# Reshaping a minibinder against a recombinase catalytic domain

The surface we looked at was a greasy stretch of helix, bordered by a strand, several loops and a scattering of charges. It belonged to the catalytic domain of a resolvase/invertase-type recombinase from Alphaproteobacteria, and a helical, 79-residue minibinder covered it.

Target: MLIGYARVSRGDDQSNTAQARALADAGCKRILKEEASGGRWERPELHRMLDHLRESDTVVVWKLDRLSRSLKDVLTIMERIEATSAGFRSLTEAIDTTTSRPVPEPSGADRAGEAP

Starting binder: DRRRREAIEIAPRVRSGRGKRLVLDLMPAYVRIFADMRREAKRRLAALGGRSEALAREIEQLRDDAEFAKEVYRVVRAQ

Predicted structure:
Amino acid sequence: MLIGYARVSRGDDQSNTAQARALADAGCKRILKEEASGGRWERPELHRMLDHLRESDTVVVWKLDRLSRSLKDVLTIMERIEATSAGFRSLTEAIDTTTSRPVPEPSGADRAGEAP
Amino acid sequence: DRRRREAIEIAPRVRSGRGKRLVLDLMPAYVRIFADMRREAKRRLAALGGRSEALAREIEQLRDDAEFAKEVYRVVRAQ
Repeated sequence: MLIGYARVSRGDDQSNTAQARALADAGCKRILKEEASGGRWERPELHRMLDHLRESDTVVVWKLDRLSRSLKDVLTIMERIEATSAGFRSLTEAIDTTTSRPVPEPSGADRAGEAP
Repeated sequence: DRRRREAIEIAPRVRSGRGKRLVLDLMPAYVRIFADMRREAKRRLAALGGRSEALAREIEQLRDDAEFAKEVYRVVRAQ
């Protein structure tokens, strides 16, 4: 099941709406919302999601910074996802661990550093 | 050395091909995120005339975080 995880902020309705729309458009059947507050990283919804995560699930976020801006935190979350063999997607950064789409071919190789 | 040692401690936890791919995809993205945050923190520090010890520490921490993400990438990729 695609499970969206959204971090929302009071007073940022435009960003909150864009996040929810993107997750719904991606096919998330369930969207968990967490309110960011004052630099605190208490995230009961995230932890509850990770505790019930299964191999058939895929965690979907709109942007990586909606998941975390702390490297140690991200690495811990990734470890928990890997422990269940669940998938992960980030829509803005176009990351999707459920596909086998590395493109090593140099289509557009004349454009240095351009990915297809 | 300390960043390399810490990165080596992460590498054994990433044993599946999916887990390896996840780390290799995420680390470059986080390097960019930390660079953006560092640039903003520098802008805020300049606005305060350089008079914020907290912002100065944040700027250094964000640099260290970006370097750590790069080292994690290198260690995992070498596996």

All structures here were computed, so every effect on binding is a prediction, not a measurement. At each step, a script mutated the binder, and the variant was compared with the best design so far.

## V14→H

We began in a binder loop, where V14 grazed target E82. V14→H was predicted to be harmless, though no gain. Histidine merely grazed target E79 instead, suggesting a peripheral position. The starting design stayed.

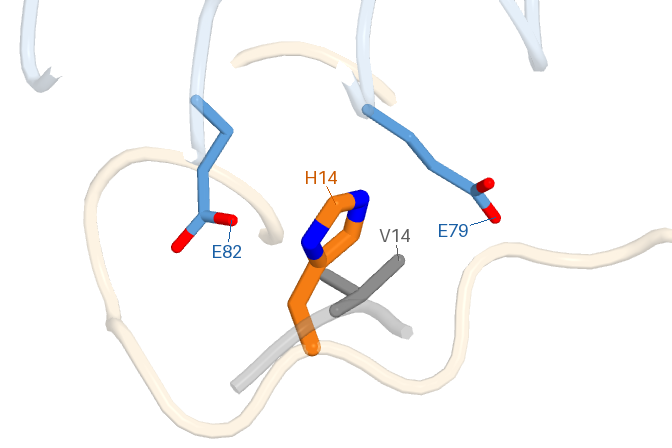
V14→H near target E79 and E82, with the old side chain gray, the new one orange and target residues blue. Only one of the repeated predictions is pictured each time, with dashes for its possible hydrogen bonds; only those that persist from model to model count as bonds in the text.

## A29→G and F34→L

On the binder's second helix, A29 brushed target L64 and E93, and F34 rested on target L71. Together, A29→G and F34→L were predicted to be severely damaging, and we dropped them. No reliable binding arrangement emerged. Glycine may have loosened the helix, or leucine covered too little surface.

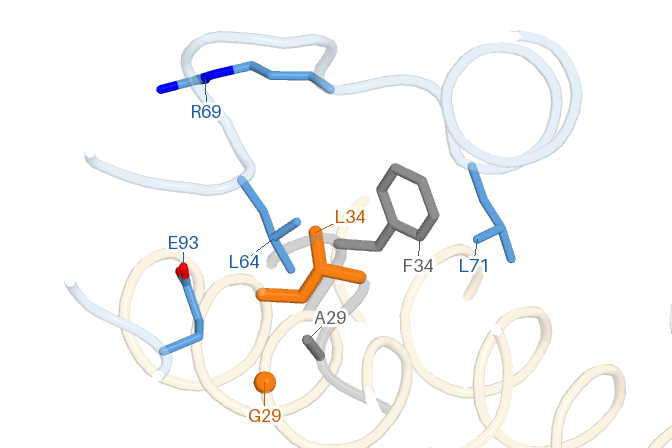
A29→G and F34→L with target L64, R69, L71 and E93.

## R21→Y and F34→M

Binder R21 lay against target T97 and hydrogen-bonded to D96 and T99, while F34 covered target L71. R21→Y with F34→M was predicted to be harmful and was discarded. Tyrosine only skimmed target R101 and V103, and methionine R69 and L71. Either the lost hydrogen bonds or the weaker packing could have been responsible.

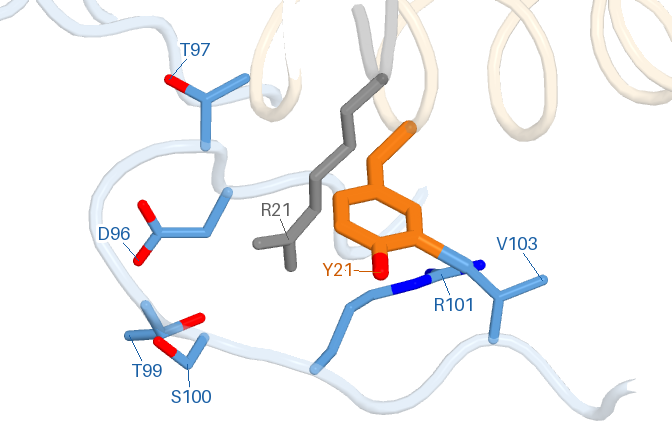
R21→Y with target D96, T97, T99, R101 and V103.

## F34→Y and V72→I

Next came F34→Y, at the contact with target L71, and V72→I, at a third-helix position with no steady partner. The pair was predicted to be helpful and became the best design so far. Tyrosine kept L71 and hydrogen-bonded to the target's R69 backbone, while isoleucine reached target L75. Each added a plausible benefit, but neither was tested alone.

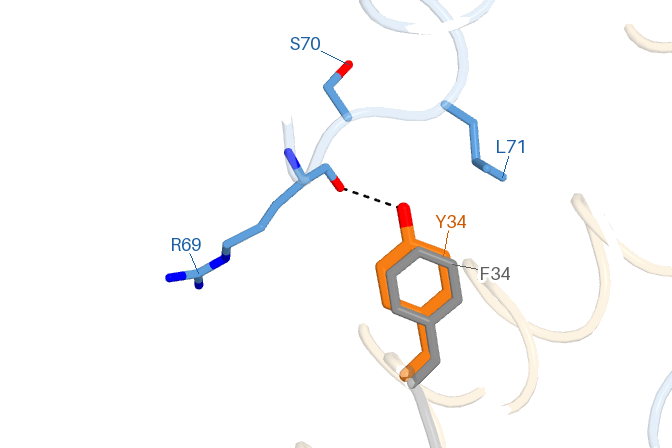
F34→Y with target R69, S70 and L71, the old binder overlaid on the new pose.

## D25→L, M37→Y and I72→W

Binder D25 touched target I95 and P104 and formed a salt bridge with R101. Binder M37 met target R69, and I72 met target L75. D25→L, M37→Y and I72→W were predicted to be very harmful, so we set them aside. The binder shifted. Tyrosine gained a hydrogen bond to target D65, but leucine lost the salt bridge, and tryptophan, perhaps too bulky, found no steady contact.

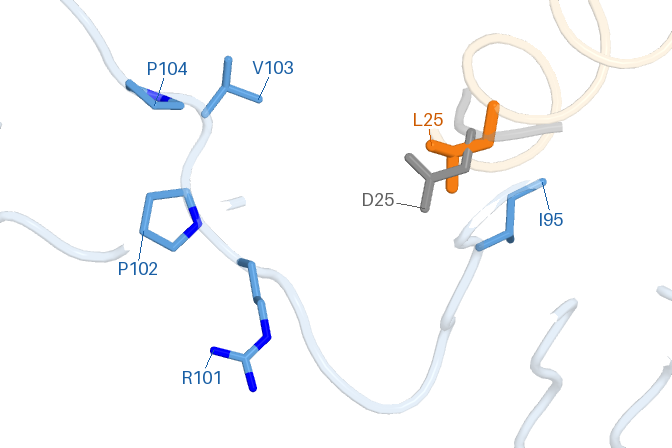
D25→L with target I95, R101 and P104.

## S16→N

In the binder's loop, S16 hydrogen-bonded to target E82. S16→N was predicted to be tolerated, and was not adopted. Asparagine held no lasting contact, so that bond appeared dispensable.

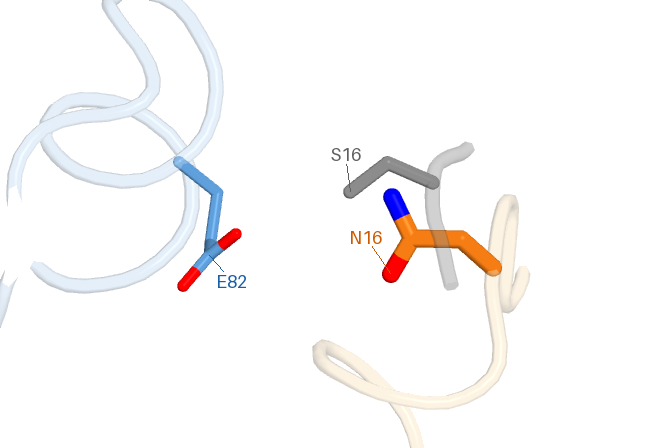
S16→N beside target E82.

## A29→R, Y34→L and F68→I

Binder A29 sat against target E93, Y34 engaged target R69 and L71, and F68, on the third helix, touched target L71 and K72. The prediction for A29→R, Y34→L and F68→I was heavy damage, and we rejected them. The complex had no dependable pose. Crowding by arginine or the loss of two aromatic rings might explain that.

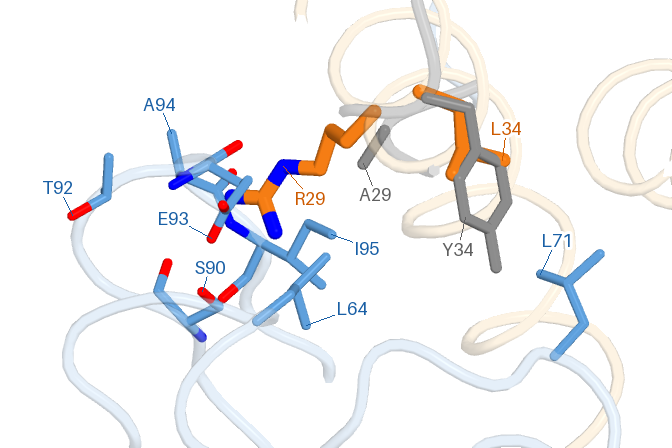
A29→R and Y34→L with target L64, L71 and E93, the variant overlaid on the earlier pose.

## F68→L

Binder F68, against target L71 and K72, then changed alone. F68→L was predicted to be advantageous, and we carried it forward. Leucine kept only L71. On the first helix, binder P12 gained target L75 and E79 while I10 left L75. The smaller side chain may have let the helices resettle, though the contacts offered no clear explanation.

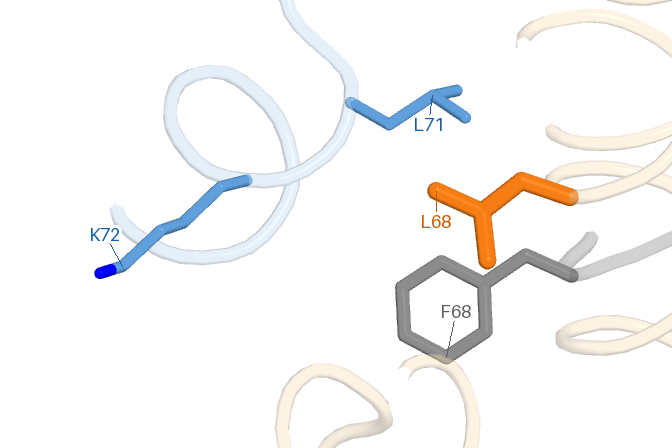
F68→L with target L71 and K72.

## I10→L, L26→Y and I72→V

Binder I10 touched target K72, L26 nestled against target L64 and M78, and I72 bridged target L71 and L75. I10→L, L26→Y and I72→V were predicted to be strongly harmful and went no further. Leucine kept K72, tyrosine traded L64 for target F88 and I95, and valine scarcely reached L75. The hydrophobic center probably fitted less well.

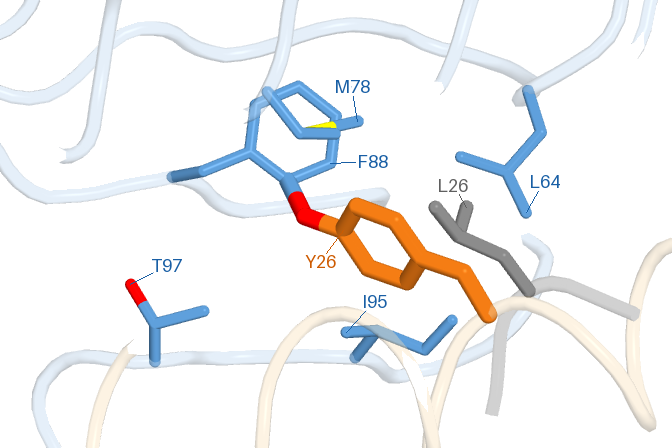
L26→Y with target L64, M78, F88 and I95.

## G19→R

Early in the binder's second helix, G19 lightly touched target E82. G19→R was predicted to be harmless, leaving the best design so far unchanged. Despite its opposite charge, arginine also just brushed E82, with no salt bridge.

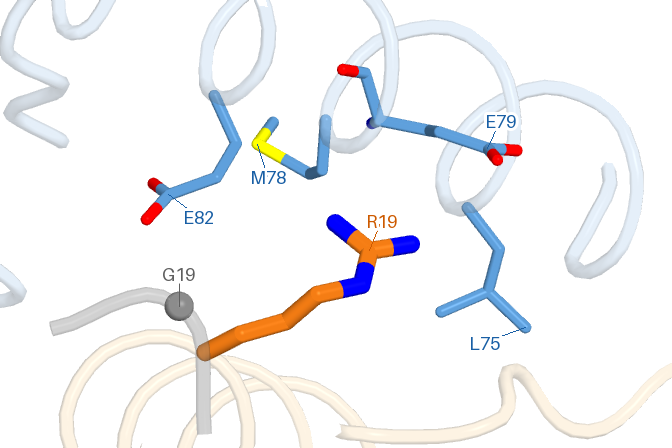
G19→R near target M78, E79 and E82.

## R3→D, P12→R and E53→P

Binder R3, on the first helix, and E53, on the third, had no steady partners, while P12 lay against target L75 and E79. R3→D, P12→R and E53→P were predicted to be helpful, and we kept all three. Neither R12 nor P53 held onto the target, but binder D3, E6 and A7 gathered around target K72, with E6 forming a salt bridge. Removing a mid-helix proline or adding negative charge may have repositioned the first helix.

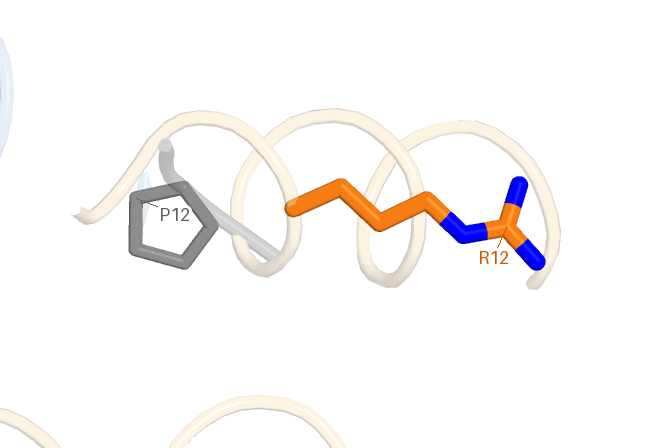
P12→R, the old binder overlaid on the new pose, with no target residue close enough to draw.

## D3→G, D25→E and Y34→L

Binder D3 now touched target K72, D25 met target I95 and R101, and Y34 held target R69 and L71. D3→G, D25→E and Y34→L were predicted to be damaging and were dropped. Glycine and leucine barely reached their partners, and glutamate lost the R101 salt bridge. Leucine at 34 had again accompanied a setback, though always alongside other mutations.

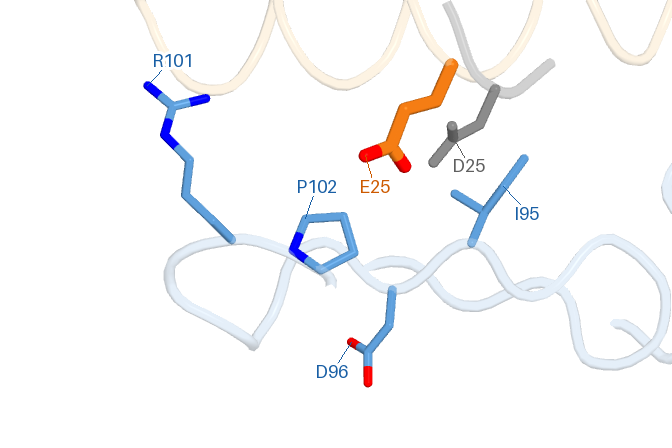
D25→E with target I95, D96, R101 and P102.

## D25→E

This step isolated D25→E, at the contact with target I95 and R101. It was predicted to be tolerated, with no gain, so aspartate stayed. Glutamate kept I95 without the salt bridge. That bridge thus seemed optional, pointing to the other two mutations in the previous step.

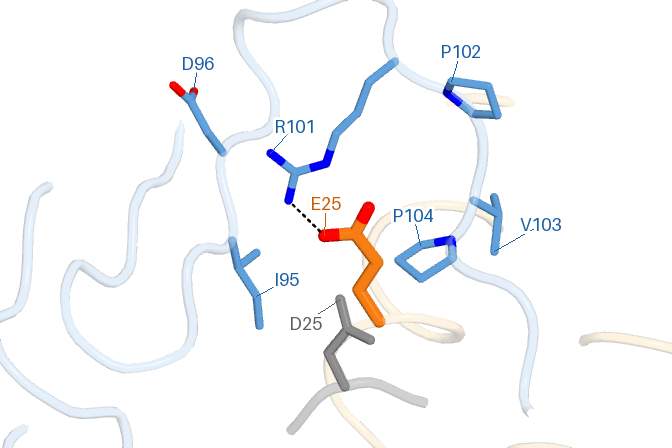
D25→E with target I95, R101, V103 and P104.

## I10→F and D25→E

Binder I10 rested on target L75 and T76, and D25 on target I95 and R101. Combining I10→F with D25→E was predicted to be harmful, and we moved on without them. Phenylalanine reached target L75, M78 and E79, while binder E6 and A7 lost target K72, although D3 gained a salt bridge to it. Since D25→E alone was tolerated, the ring probably unsettled the first helix.

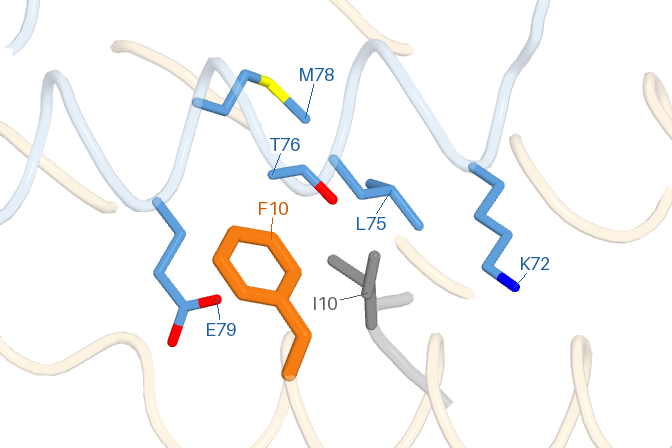
I10→F with target K72, L75, T76, M78 and E79.

## I33→M

On the second helix, binder I33 leaned on target L64. The models predicted I33→M to be harmless, and isoleucine remained. Methionine turned toward target D65 and R69, perhaps offsetting the lost contact.

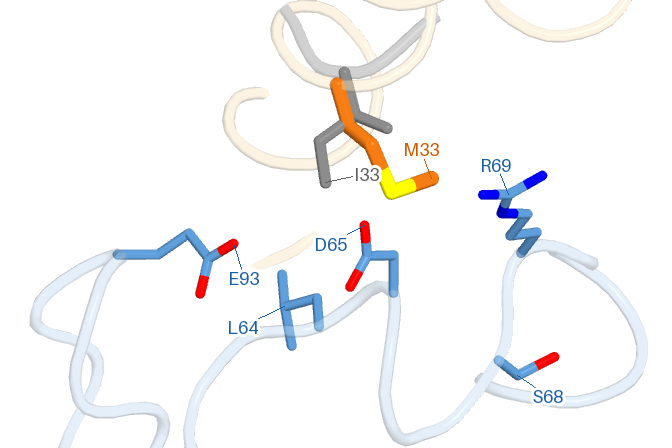
I33→M with target L64, D65 and R69.

## A29→T and Y30→F

Binder A29 touched target E93. Its neighbor Y30 covered target L64, L71 and V74 and hydrogen-bonded to the backbone of L64 and S68. A29→T with Y30→F was predicted to be damaging and was not kept. Threonine added target L64, and phenylalanine preserved the packing but lost both hydrogen bonds. The missing hydroxyl was a likely cause, though threonine's branched side chain also suits helices poorly.

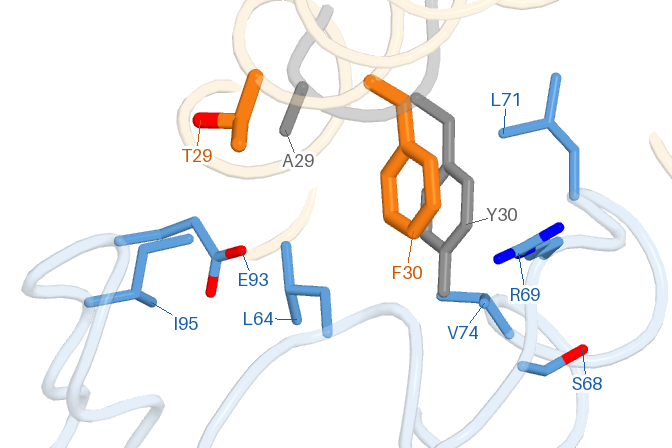
Y30→F and A29→T with target L64, S68, L71, V74 and E93.

## S16→Y, L26→I and A69→F

Binder S16 grazed target E82, L26 joined target L64 and M78, and A69 touched target L71. S16→Y, L26→I and A69→F were predicted to be highly damaging, and we discarded them. Tyrosine found no steady partner, isoleucine lost L64, and phenylalanine kept L71 while binder Y30 lost it. Both replacements of L26 had given up L64, hinting that leucine's shape mattered, although neither came alone.

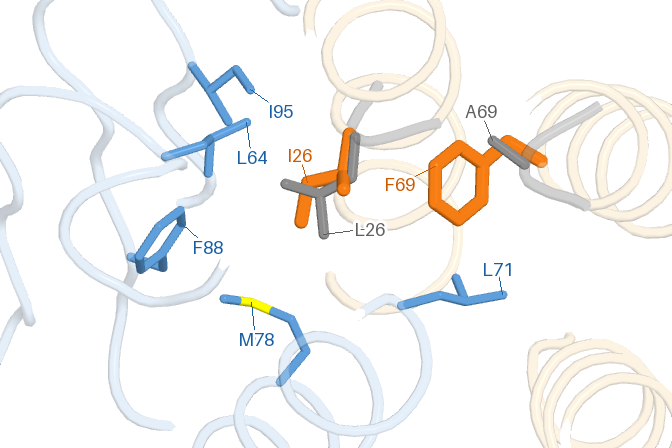
L26→I and A69→F with target L64, L71 and M78.

## Y30→R and M37→A

Binder Y30 combined hydrophobic packing with hydrogen bonds to the target backbone, and M37 lay on target R69. For Y30→R with M37→A, the predicted harm was large, and the pair was rejected. Arginine bonded to the backbone of target S68 and R69 but lost V74, while alanine held nothing. Burying a charge among leucines may have been costly, as may uncovering R69.

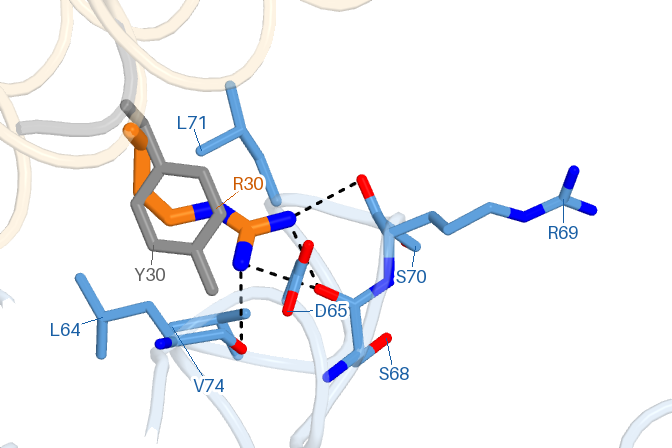
Y30→R with target L64, S68, R69, L71 and V74.

## D3→R and L68→F

Binder D3 touched target K72, and L68 touched target L71. D3→R and L68→F, both returns to starting residues, were predicted to be tolerated and were not adopted. Arginine only skimmed K72, and phenylalanine kept L71. Neither D3 nor L68 looked essential in this setting, despite their part in earlier gains.

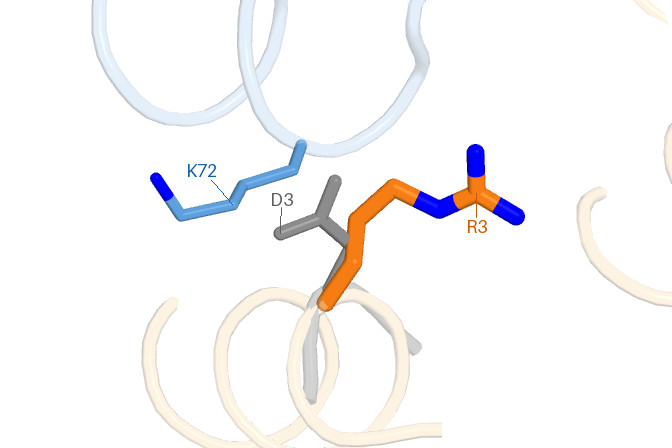
D3→R beside target K72.

## The resulting design and what this surface wanted

The best design overall carried R3→D, P12→R, F34→Y, E53→P, F68→L and V72→I. It was predicted to bind far better than the start, with a confidently modeled interface.

Final binder: DRDRREAIEIARRVRSGRGKRLVLDLMPAYVRIYADMRREAKRRLAALGGRSPALAREIEQLRDDAELAKEIYRVVRAQ

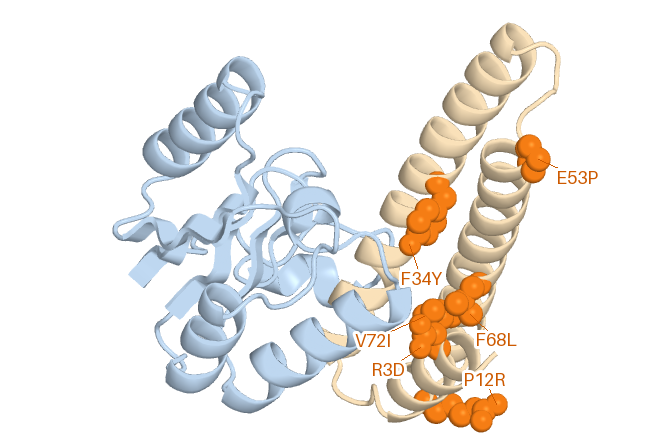
The final complex, with the target pale blue, the binder pale orange and the side chains that differ from the start as orange spheres.

The predictions favored a closely fitted hydrophobic center. Binder L26 covered target L64 and M78, and the medium-sized binder residues I10 and I72 covered target L75. Tyrosines at binder positions 30 and 34 packed on target L71 while hydrogen-bonding to the target backbone, supported by a small A29 and by M37 on target R69.

Around the rim, binder E6, R13 and R18 paired with target K72, E79 and E82, respectively, although these pairs were never mutated directly. Binder positions 14, 16, 19, 25 and 33 each accepted a substitution.

The predictions argued against stripping the ring from binder position 34, replacing Y30 or L26, or putting bulky aromatics at binder positions 10, 69 and 72. Those warnings came from combined mutations, so they applied more firmly to the combinations than to any one residue.